Editing an antibody Fv against a DUF2642 domain-containing protein from Bacillales

Target sequence: MISDEQLNEYRISGEKIRVVRDGLESNDIKGIVLAWDETQVMIRRPNRRVVKLDRNYIFQPFTEPRADVLS

Starting Fv: VH: QVQLVQSGAEVKKPGSSVKVSCKASGGNFLASVFSWVRQAPGQGLEYLGYIDPDDGDARYNQKFKGRVTITADKSTSTAYMELSSLRSEDTAVYYCARQLYGYPDGDSFQYWGQGTMVTVSS VL: DVVMTQSPLSLPVTLGQPASISCRSSQSVLYEDIVNFLYWFQQRPGQSPRRLIYKASNRASGVPDRFSGSGSGTDFTLKISRVEAEDVGVYYCMQDFQLPETFGQGTKLEIK

Predicted complex (target, then binder):
Amino acid sequence: MISDEQLNEYRISGEKIRVVRDGLESNDIKGIVLAWDETQVMIRRPNRRVVKLDRNYIFQPFTEPRADVLS
Amino acid sequence: QVQLVQSGAEVKKPGSSVKVSCKASGGNFLASVFSWVRQAPGQGLEYLGYIDPDDGDARYNQKFKGRVTITADKSTSTAYMELSSLRSEDTAVYYCARQLYGYPDGDSFQYWGQGTMVTVSS
Amino acid sequence: DVVMTQSPLSLPVTLGQPASISCRSSQSVLYEDIVNFLYWFQQRPGQSPRRLIYKASNRASGVPDRFSGSGSGTDFTLKISRVEAEDVGVYYCMQDFQLPETFGQGTKLEIK
């Protein structure tokens, strides 16, 4: 699970985040970190919609190679 | 550093189309959102729409309903705005603006192009 | 669409005096008590707009500290603590809470 410290760094930097949900890249969510709690992370997408995502997903900078996940 | 350079001024007849380019330098082109805004002479600012070059997602102000198309070319780091069925009321300066993720103060309309004057007259 | 209403539309100011510009939105631009998606821009005569303030109160890099933004929800204020000659121009508020982004009418700041 991603730490509060890492999430706060993403929120401060305004960095574009890739959220890897499963083995299909087409299922990724991209946007910026707005806020979070113990179980969910709020990501704001370019279309202005905010999605609440399971905090156990992989959250990584958009510029880094996509993490491998077991589907 | 980060710079947006737009194409030159255009004079168009009613009923025609115009396509304005916005060449970006600096930062990751795919880590951006490009927006277009216009300003009629002596008037305020009006939003046209945006594109996310990463996935090609573009959304438009419904006021322009089908007359605006916004695109991006990754290979040239250039965003485009095309306005069709031009009317005299479309006479304005057209601006591109960029949100560049991960750069200081990264947020909407962080960087602006110099503007492109489009004059529509018969 | 969210309607942004600025007041005043014309603001003559004596050099060195403070200035204050109001912006009201037709609906709240505060996301879940966390973030105000409210922005301020300056457009000097003959120039492109320049972002001054993002998310209601954050001053952009390179913007003098005499500029400040405040407010929340539907009511926002841009303040200039001491107006300088270079501050002449038109000031716009904008909401980025929902599409389409919308701007206020603009406030023309002039030195009297």
């Amino acid at each position: 699970m991603i730490s509060d410290e890492q999430l706060n760094e993403y929120r401060i930097s305004g960095e574009k985040i890739r959220v890897v949900r499963d083995g299909l890249e087409s299922n990724d969510i991209k946007g910026i970190v707005l806020a979070w709690d113990e179980t969910q992370v709020m990501i704001r997408r370019p279309n202005r919609r905010v999605v609440k995502l399971d905090r156990n997903y992989i959250f990584q900078p958009f510029t880094e190679p996509r993490a491998d996940v077991l589907s | 550093q980060v710079q947006l350079v737009q194409s030159g001024a255009e004079v168009k007849k009613p009923g025609s189309s115009v396509k304005v380019s916005c060449k970006a330098s600096g930062g990751n082109f795919l880590a951006s959102v490009f927006s277009w805004v216009r300003q009629a002479p002596g008037q305020g600012l009006e939003y046209l729409g945006y594109i996310d070059p990463d996935d090609g997602d573009a959304r438009y102000n419904q006021k322009f309903k089908g007359r605006v198309t916004i695109t991006a070319d990754k290979s040239t780091s250039t965003a485009y705005m095309e306005l069709s069925s031009l009317r005299s009321e479309d006479t304005a300066v057209y601006y591109c603006a960029r949100q560049l993720y991960g750069y200081p103060d990264g947020d909407s309309f962080q960087y602006w192009g110099q503007g492109t004057m489009v004059t529509v007259s018969s | 669409d969210v309607v942004m209403t600025q007041s005043p539309l014309s603001l003559p100011v004596t050099l060195g005096q403070p200035a204050s510009i109001s912006c009201r939105s037709s609906q709240s631009v505060l996301y879940e008590d966390i973030v105000n998606f409210l922005y301020w821009f300056q457009q000097r005569p003959g120039q492109s707009p320049r972002r001054l303030i993002y998310k209601a109160s954050n001053r952009a890099s390179g913007v003098p500290d005499r500029f400040s933004g405040s407010g929340s929800g539907t009511d926002f204020t841009l303040k200039i603590s001491r107006v300088e000659a270079e501050d002449v121009g038109v000031y716009y508020c904008m909401q980025d809470f929902q599409l389409p982004e919308t701007f206020g009418q603009g406030t023309k700041l002039e030195i009297k």

The site lies mostly on strands and loops of the target. It combines basic residues (K16, K30, R44, R48, K52) with nonpolar ones (I32, L34, A35, M42, P46, V50, F62). The heavy chain faces the target around G14, K16, P46 and F62, and the light chain covers the surface around L34, R44, R48 and K52. Numbering is sequential along each chain and follows no antibody scheme. All structures and outcomes here are computed, and none is measured. Each round edits the reference, meaning the best design so far.

Round 1. The edit is Q to L at heavy-chain position 110, in CDR-H3. This variant is predicted to bind more tightly than the starting Fv. Neither side chain keeps a contact with the target, although a backbone hydrogen bond appears elsewhere, from heavy-chain L30 to target K16. Any effect is presumably indirect, perhaps through loop positioning. The variant becomes the reference.

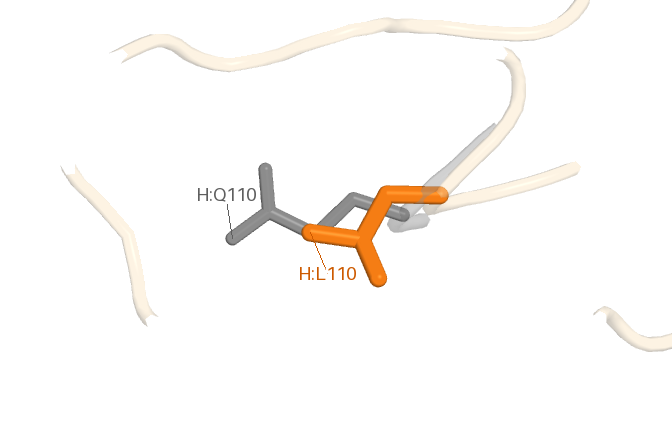
Q to L at heavy-chain position 110, with the old side chain gray and the new one orange; target residues, blue in close-ups, are too distant to appear. Each close-up shows one of several predicted models, with close polar atoms joined by dashes; the text follows the consensus of the predictions, so the two can differ.

Round 2. When D to W at light-chain position 96 is applied, modelled contact with the target should weaken. This CDR-L3 aspartate forms salt bridges with target R44 and R48. Tryptophan lies against the same arginines and keeps the backbone hydrogen bond to R44, but carries no charge. Packing seems a poor substitute for charge pairing here, and the reference stands.

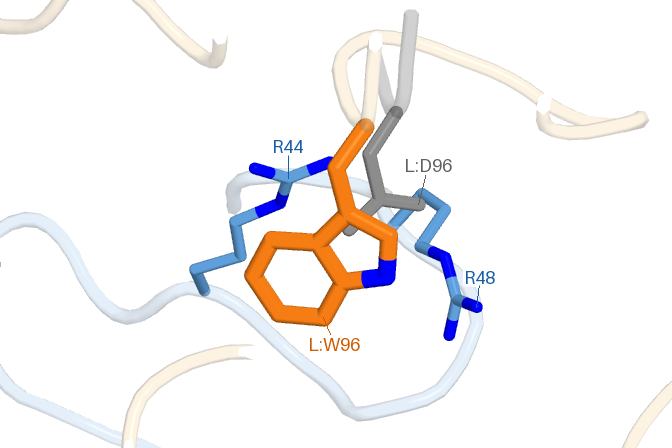
D to W at light-chain position 96, with target R44 and R48.

Round 3. After Y to E at heavy-chain position 50 and G to K at heavy-chain position 102, the predicted interface is plausibly far less stable. Position 50 trades packing against target N47 for a salt bridge with R48, while position 102 loses its backbone hydrogen bond with target G14. The new charge pair evidently does not cover the losses, though neither edit is isolated. Both are dropped.

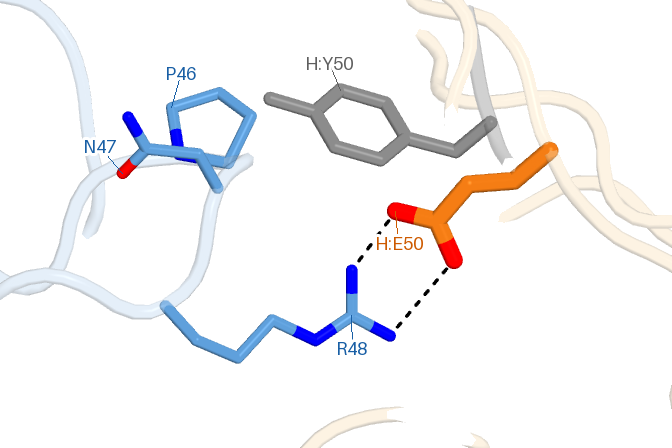
Y to E at heavy-chain position 50, with target P46, N47 and R48.

Round 4. The variant with N to D at heavy-chain position 28, in CDR-H1, is predicted to bind less tightly than the reference. Asparagine only grazes target T63, and aspartate only grazes F62 and T63. Such faint contacts do not explain the decline. The edit is not kept.

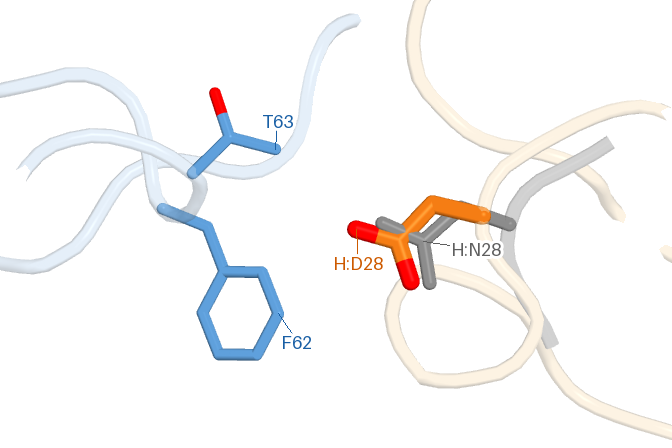
N to D at heavy-chain position 28, with target F62 and T63.

Round 5. When F to Q at light-chain position 37 and E to D at light-chain position 101 are applied, predicted binding should weaken greatly. Glutamine still meets target R44 but loses the ring's contact with target L34, and nearby light-chain I34 leaves target A35 and M42. Light-chain D101 keeps the salt bridge to target R48, though light-chain D96 loses its own. Eroded nonpolar packing is one likely cause. The reference is unchanged.

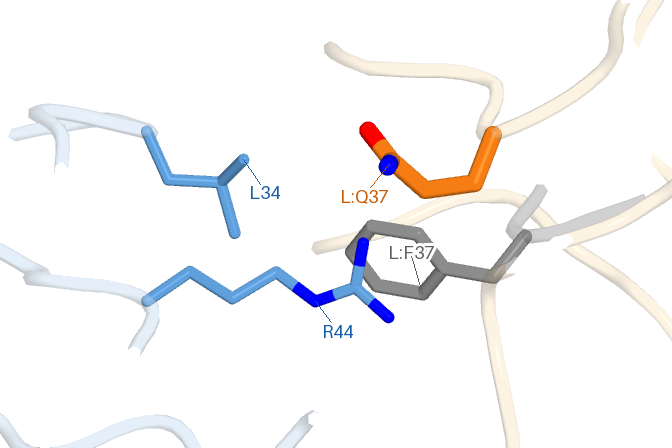
F to Q at light-chain position 37, with target L34 and R44.

Round 6. After V to E at heavy-chain position 33 and E to Q at light-chain position 101, the modelled interface is plausibly less stable. Target R48 swaps its salt bridge with light-chain E101 for one with heavy-chain E33, and the valine's packing against target P46 disappears. Moving the charge appears to cost a nonpolar contact for little return. Neither edit is kept.

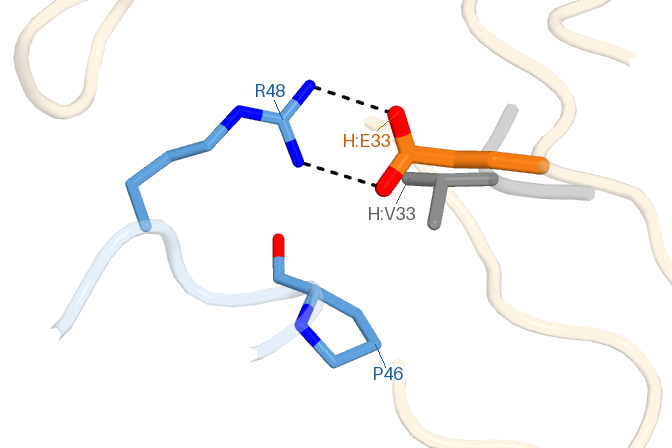
V to E at heavy-chain position 33, with target P46 and R48.

Round 7. The variant with D to T at heavy-chain position 52 and D to E at light-chain position 96 is predicted to bind far less tightly. In the reference, heavy-chain D52 rests against target P46, and light-chain D96 pairs with target R44 and R48. The variant cannot be placed reliably on the target, so its contacts cannot show which edit matters. The reference stays.

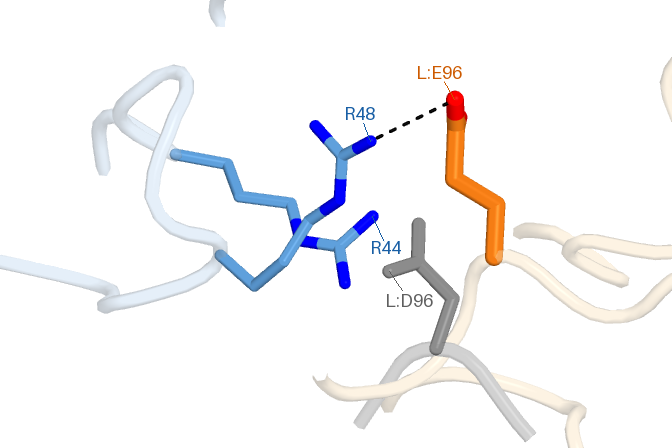
D to E at light-chain position 96, with target R44 and R48.

Round 8. When V to Y at heavy-chain position 33 is applied, contact with the target is expected to weaken. Tyrosine keeps target P46 and also reaches K16. However, heavy-chain D54 loses its salt bridge to that lysine, and heavy-chain G102 loses its hydrogen bond with target G14. The larger ring may disturb polar contacts worth more than the added packing. The edit is dropped.

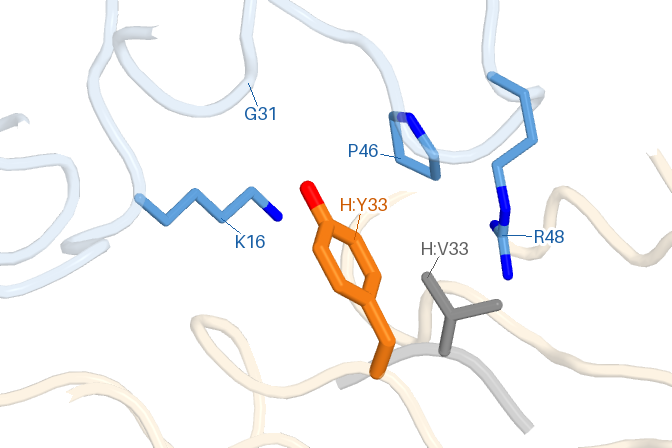
V to Y at heavy-chain position 33, with target K16, G31, P46 and R48.

Round 9. After Y to F at heavy-chain position 50 and D to Y at heavy-chain position 54, both in CDR-H2, the computed interface is plausibly less stable. Phenylalanine keeps target N47 and adds P46. The new tyrosine lies against target K30 and F62 but cannot reproduce the aspartate's salt bridges with K16 and K30. The missing charge is a likely cause, though not isolated. The reference stands.

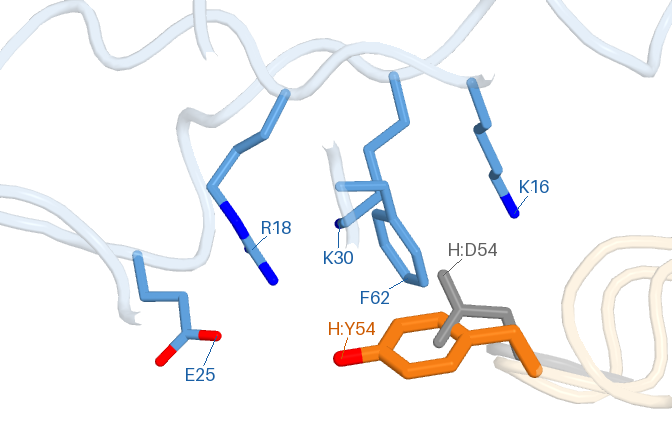
D to Y at heavy-chain position 54, with target residues including K16, K30 and F62.

Round 10. The variant with V to I at heavy-chain position 33 is predicted to bind less tightly than the reference. Isoleucine touches target P46 as valine does, but heavy-chain D52 leaves that proline and heavy-chain L30 loses its hydrogen bond to target K16. Together with round 8, this suggests little room for anything larger than valine, which stays.

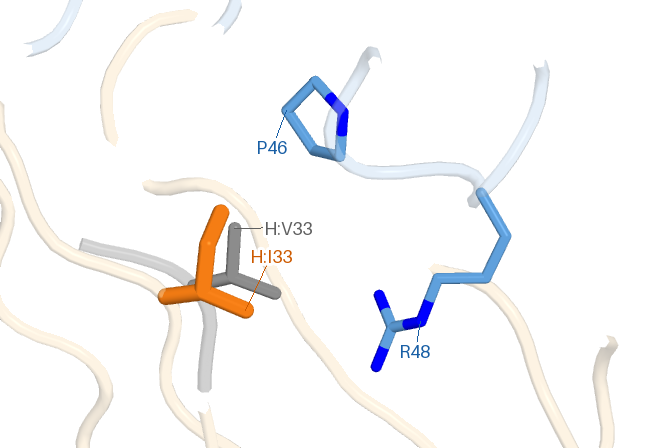
V to I at heavy-chain position 33, with target P46 and R48.

Round 11. When Y to V at heavy-chain position 101 and F to Y at light-chain position 97 are applied, modelled binding should weaken sharply. The heavy-chain tyrosine spans target K16 and I32, whereas valine meets E15 and K16 and misses I32. Light-chain position 97 goes from brushing target R44 and R48 to a backbone hydrogen bond with R44. Losing the ring's reach may outweigh that gain. Both edits are dropped.

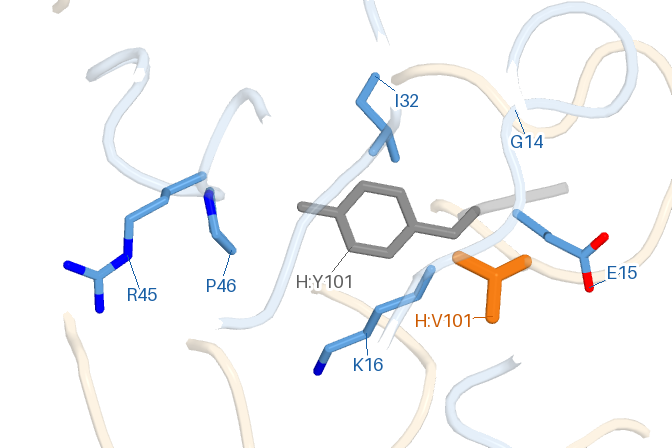
Y to V at heavy-chain position 101, with target residues including E15, K16 and I32.

Round 12. After Y to R at heavy-chain position 101 and E to Q at light-chain position 32, the predicted interface is plausibly much less stable. Arginine also touches target E15 and K16 but misses I32, and it puts a positive charge beside a lysine. Glutamine gives up the salt bridge with target K52 and merely skims M42. Heavy-chain G102 loses its bond to target G14 as well. Any of these could contribute, and the reference holds.

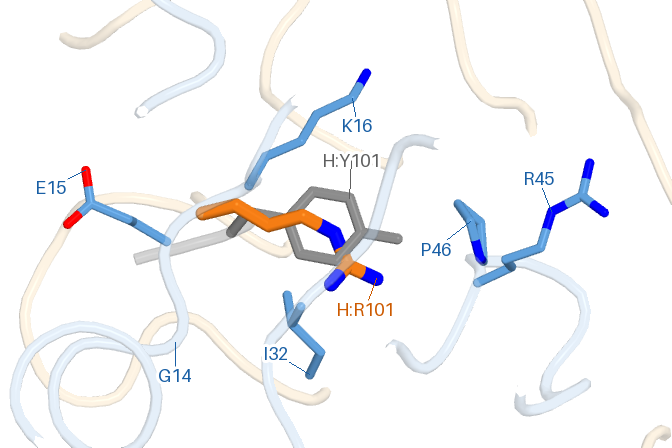
Y to R at heavy-chain position 101, with target residues including G14, E15, K16 and I32.

Round 13. The variant with G to D at heavy-chain position 102 is predicted to bind far less tightly. The backbone hydrogen bond with target G14 vanishes, and aspartate finds no lasting contact. Lysine loses the same bond in round 3, so the likelier problem is having a side chain, whatever its charge. Glycine may allow a closer approach or a particular backbone turn, and it is retained.

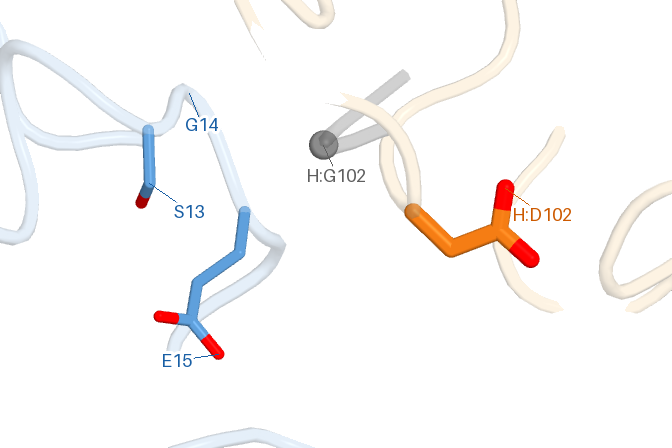
G to D at heavy-chain position 102, with target S13, G14 and E15.

Round 14. When A to D at heavy-chain position 31 and D to S at heavy-chain position 54 are applied, binding is expected to weaken greatly. In the reference, the alanine hardly reaches target K16, while the aspartate pairs with K16 and K30 and touches F62. No dependable bound arrangement emerges for the variant, so it is only an inference that the new acid cannot replace the old. Neither edit is kept.

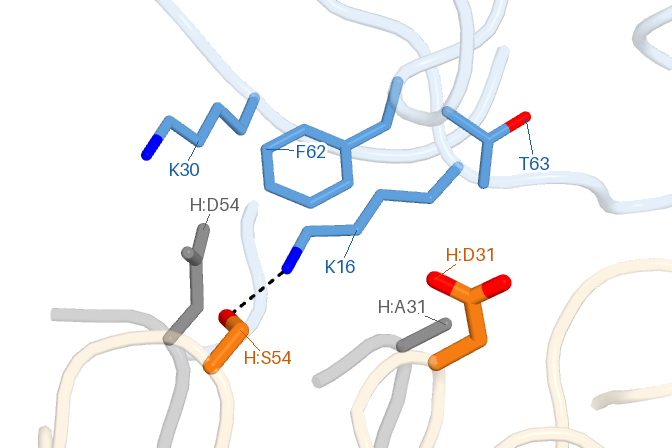
A to D at heavy-chain position 31 and D to S at 54, with target K16, K30, F62 and T63.

Round 15. After L to Q at heavy-chain position 30 and D to V at heavy-chain position 54, the modelled interface is plausibly far less stable. The reference leucine lies against target F62 and bonds to K16 through its backbone. The variant's placement is again uncertain. Every variant lacking heavy-chain D54 fares worse, which points to its charge, although each carries a second edit. The reference remains.

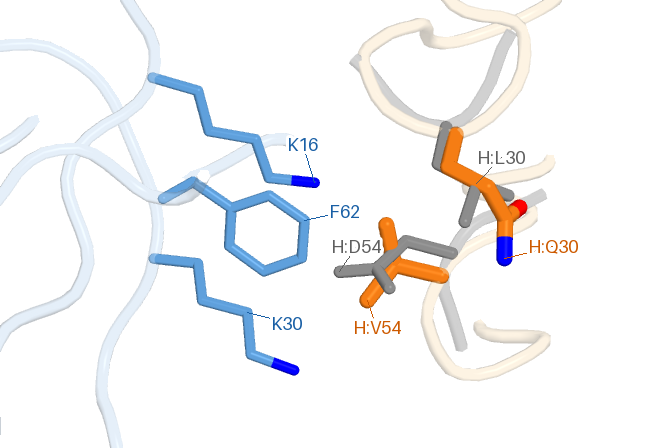
L to Q at heavy-chain position 30 and D to V at 54, with target K16, K30 and F62.

Round 16. The variant with A to L at heavy-chain position 31 and E to D at light-chain position 101 is predicted to bind more tightly. Where alanine only brushes target K16, leucine packs against K16, F62 and T63, although heavy-chain L30 gives up its contacts there. The shorter light-chain acid keeps the salt bridge with target R48, and heavy-chain Y50 gains contact with target P46 and a hydrogen bond to the N47 backbone. Fuller packing is a reasonable explanation, but neither edit can claim the gain alone. Both enter the reference.

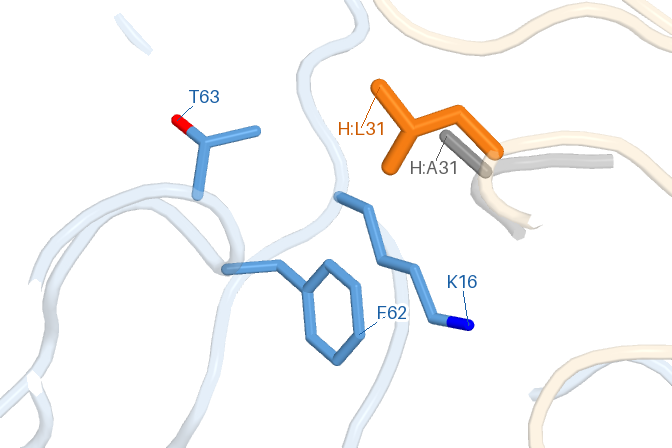
A to L at heavy-chain position 31, with target K16, F62 and T63.

Round 17. When D to Y at heavy-chain position 52 and F to K at light-chain position 37 are applied, predicted binding should weaken sharply. In the current reference, the aspartate pairs with target K16 and the phenylalanine covers target L34 and R44. The variant has no trustworthy placement. Crowding by tyrosine and repulsion between the new lysine and target R44 are both possible. The edits are dropped.

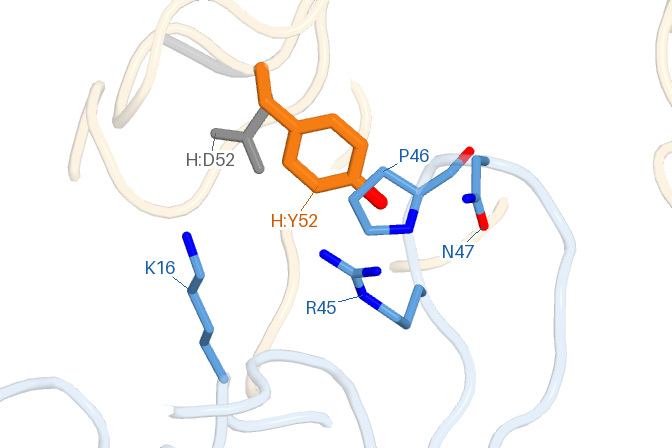
D to Y at heavy-chain position 52, laid onto the earlier design's pose, with target K16, R45, P46 and N47.

Round 18. After Y to T at heavy-chain position 103 and S to P at heavy-chain position 108, the computed interface is plausibly more stable. Position 103 loses a backbone hydrogen bond with target S13, and position 108 has no persistent contact before or after. Heavy-chain Y47, in the framework, gains a hydrogen bond to target R48, while heavy-chain D52 loses its salt bridge with target K16. These contacts do not readily explain the gain, though proline may stiffen CDR-H3. Both edits are kept.

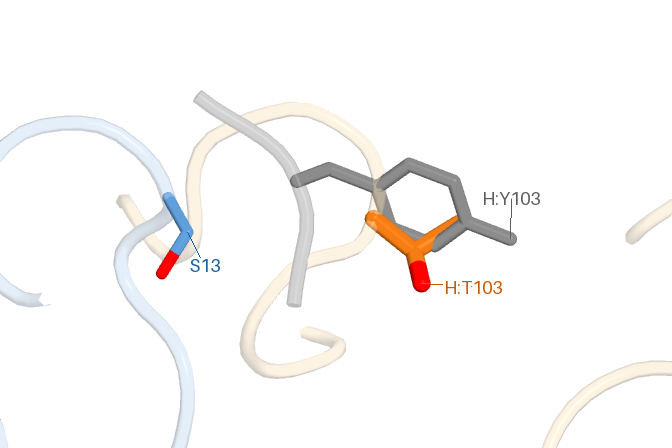
Y to T at heavy-chain position 103, with target S13.

The round 18 design is the best overall and is predicted to bind far better than the start. It carries heavy-chain L31, T103, P108 and L110, plus light-chain D101.

Final Fv: VH: QVQLVQSGAEVKKPGSSVKVSCKASGGNFLLSVFSWVRQAPGQGLEYLGYIDPDDGDARYNQKFKGRVTITADKSTSTAYMELSSLRSEDTAVYYCARQLYGTPDGDPFLYWGQGTMVTVSS VL: DVVMTQSPLSLPVTLGQPASISCRSSQSVLYEDIVNFLYWFQQRPGQSPRRLIYKASNRASGVPDRFSGSGSGTDFTLKISRVEAEDVGVYYCMQDFQLPDTFGQGTKLEIK

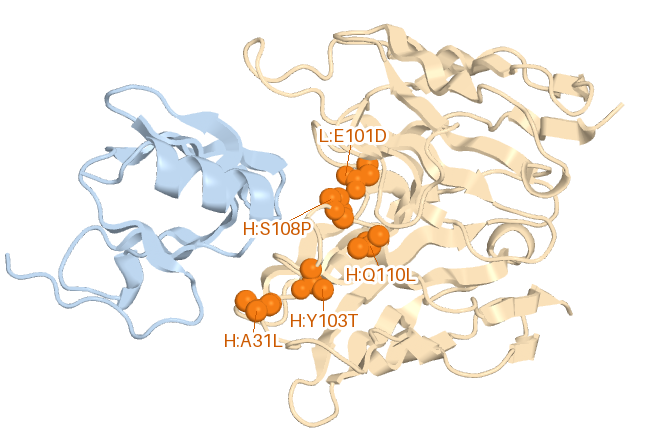
The whole final complex, with the target pale blue, the binder pale orange and the side chains that differ from the start as orange spheres.

The predictions favor well-placed acids facing this target's basic residues: heavy-chain D54 at target K16 and K30, light-chain D96 at target R44, light-chain D101 at target R48, and light-chain E32 at target K52. Only light-chain D96 is tested alone. Variants that remove or relocate these charges fare worse, even when an aromatic ring adds packing.

The predictions also favor nonpolar side chains sized to their spots: leucine at heavy-chain 31 by target F62, valine at heavy-chain 33 on target P46, and aromatic rings at heavy-chain 50, heavy-chain 101 and light-chain 37, against target N47, I32 and L34 respectively. CDR-H3 positions with no lasting target contact can also matter, for less clear reasons. The changes to avoid are extra bulk at heavy-chain 33, loss of those rings, and replacement of heavy-chain G102, whose backbone meets target G14.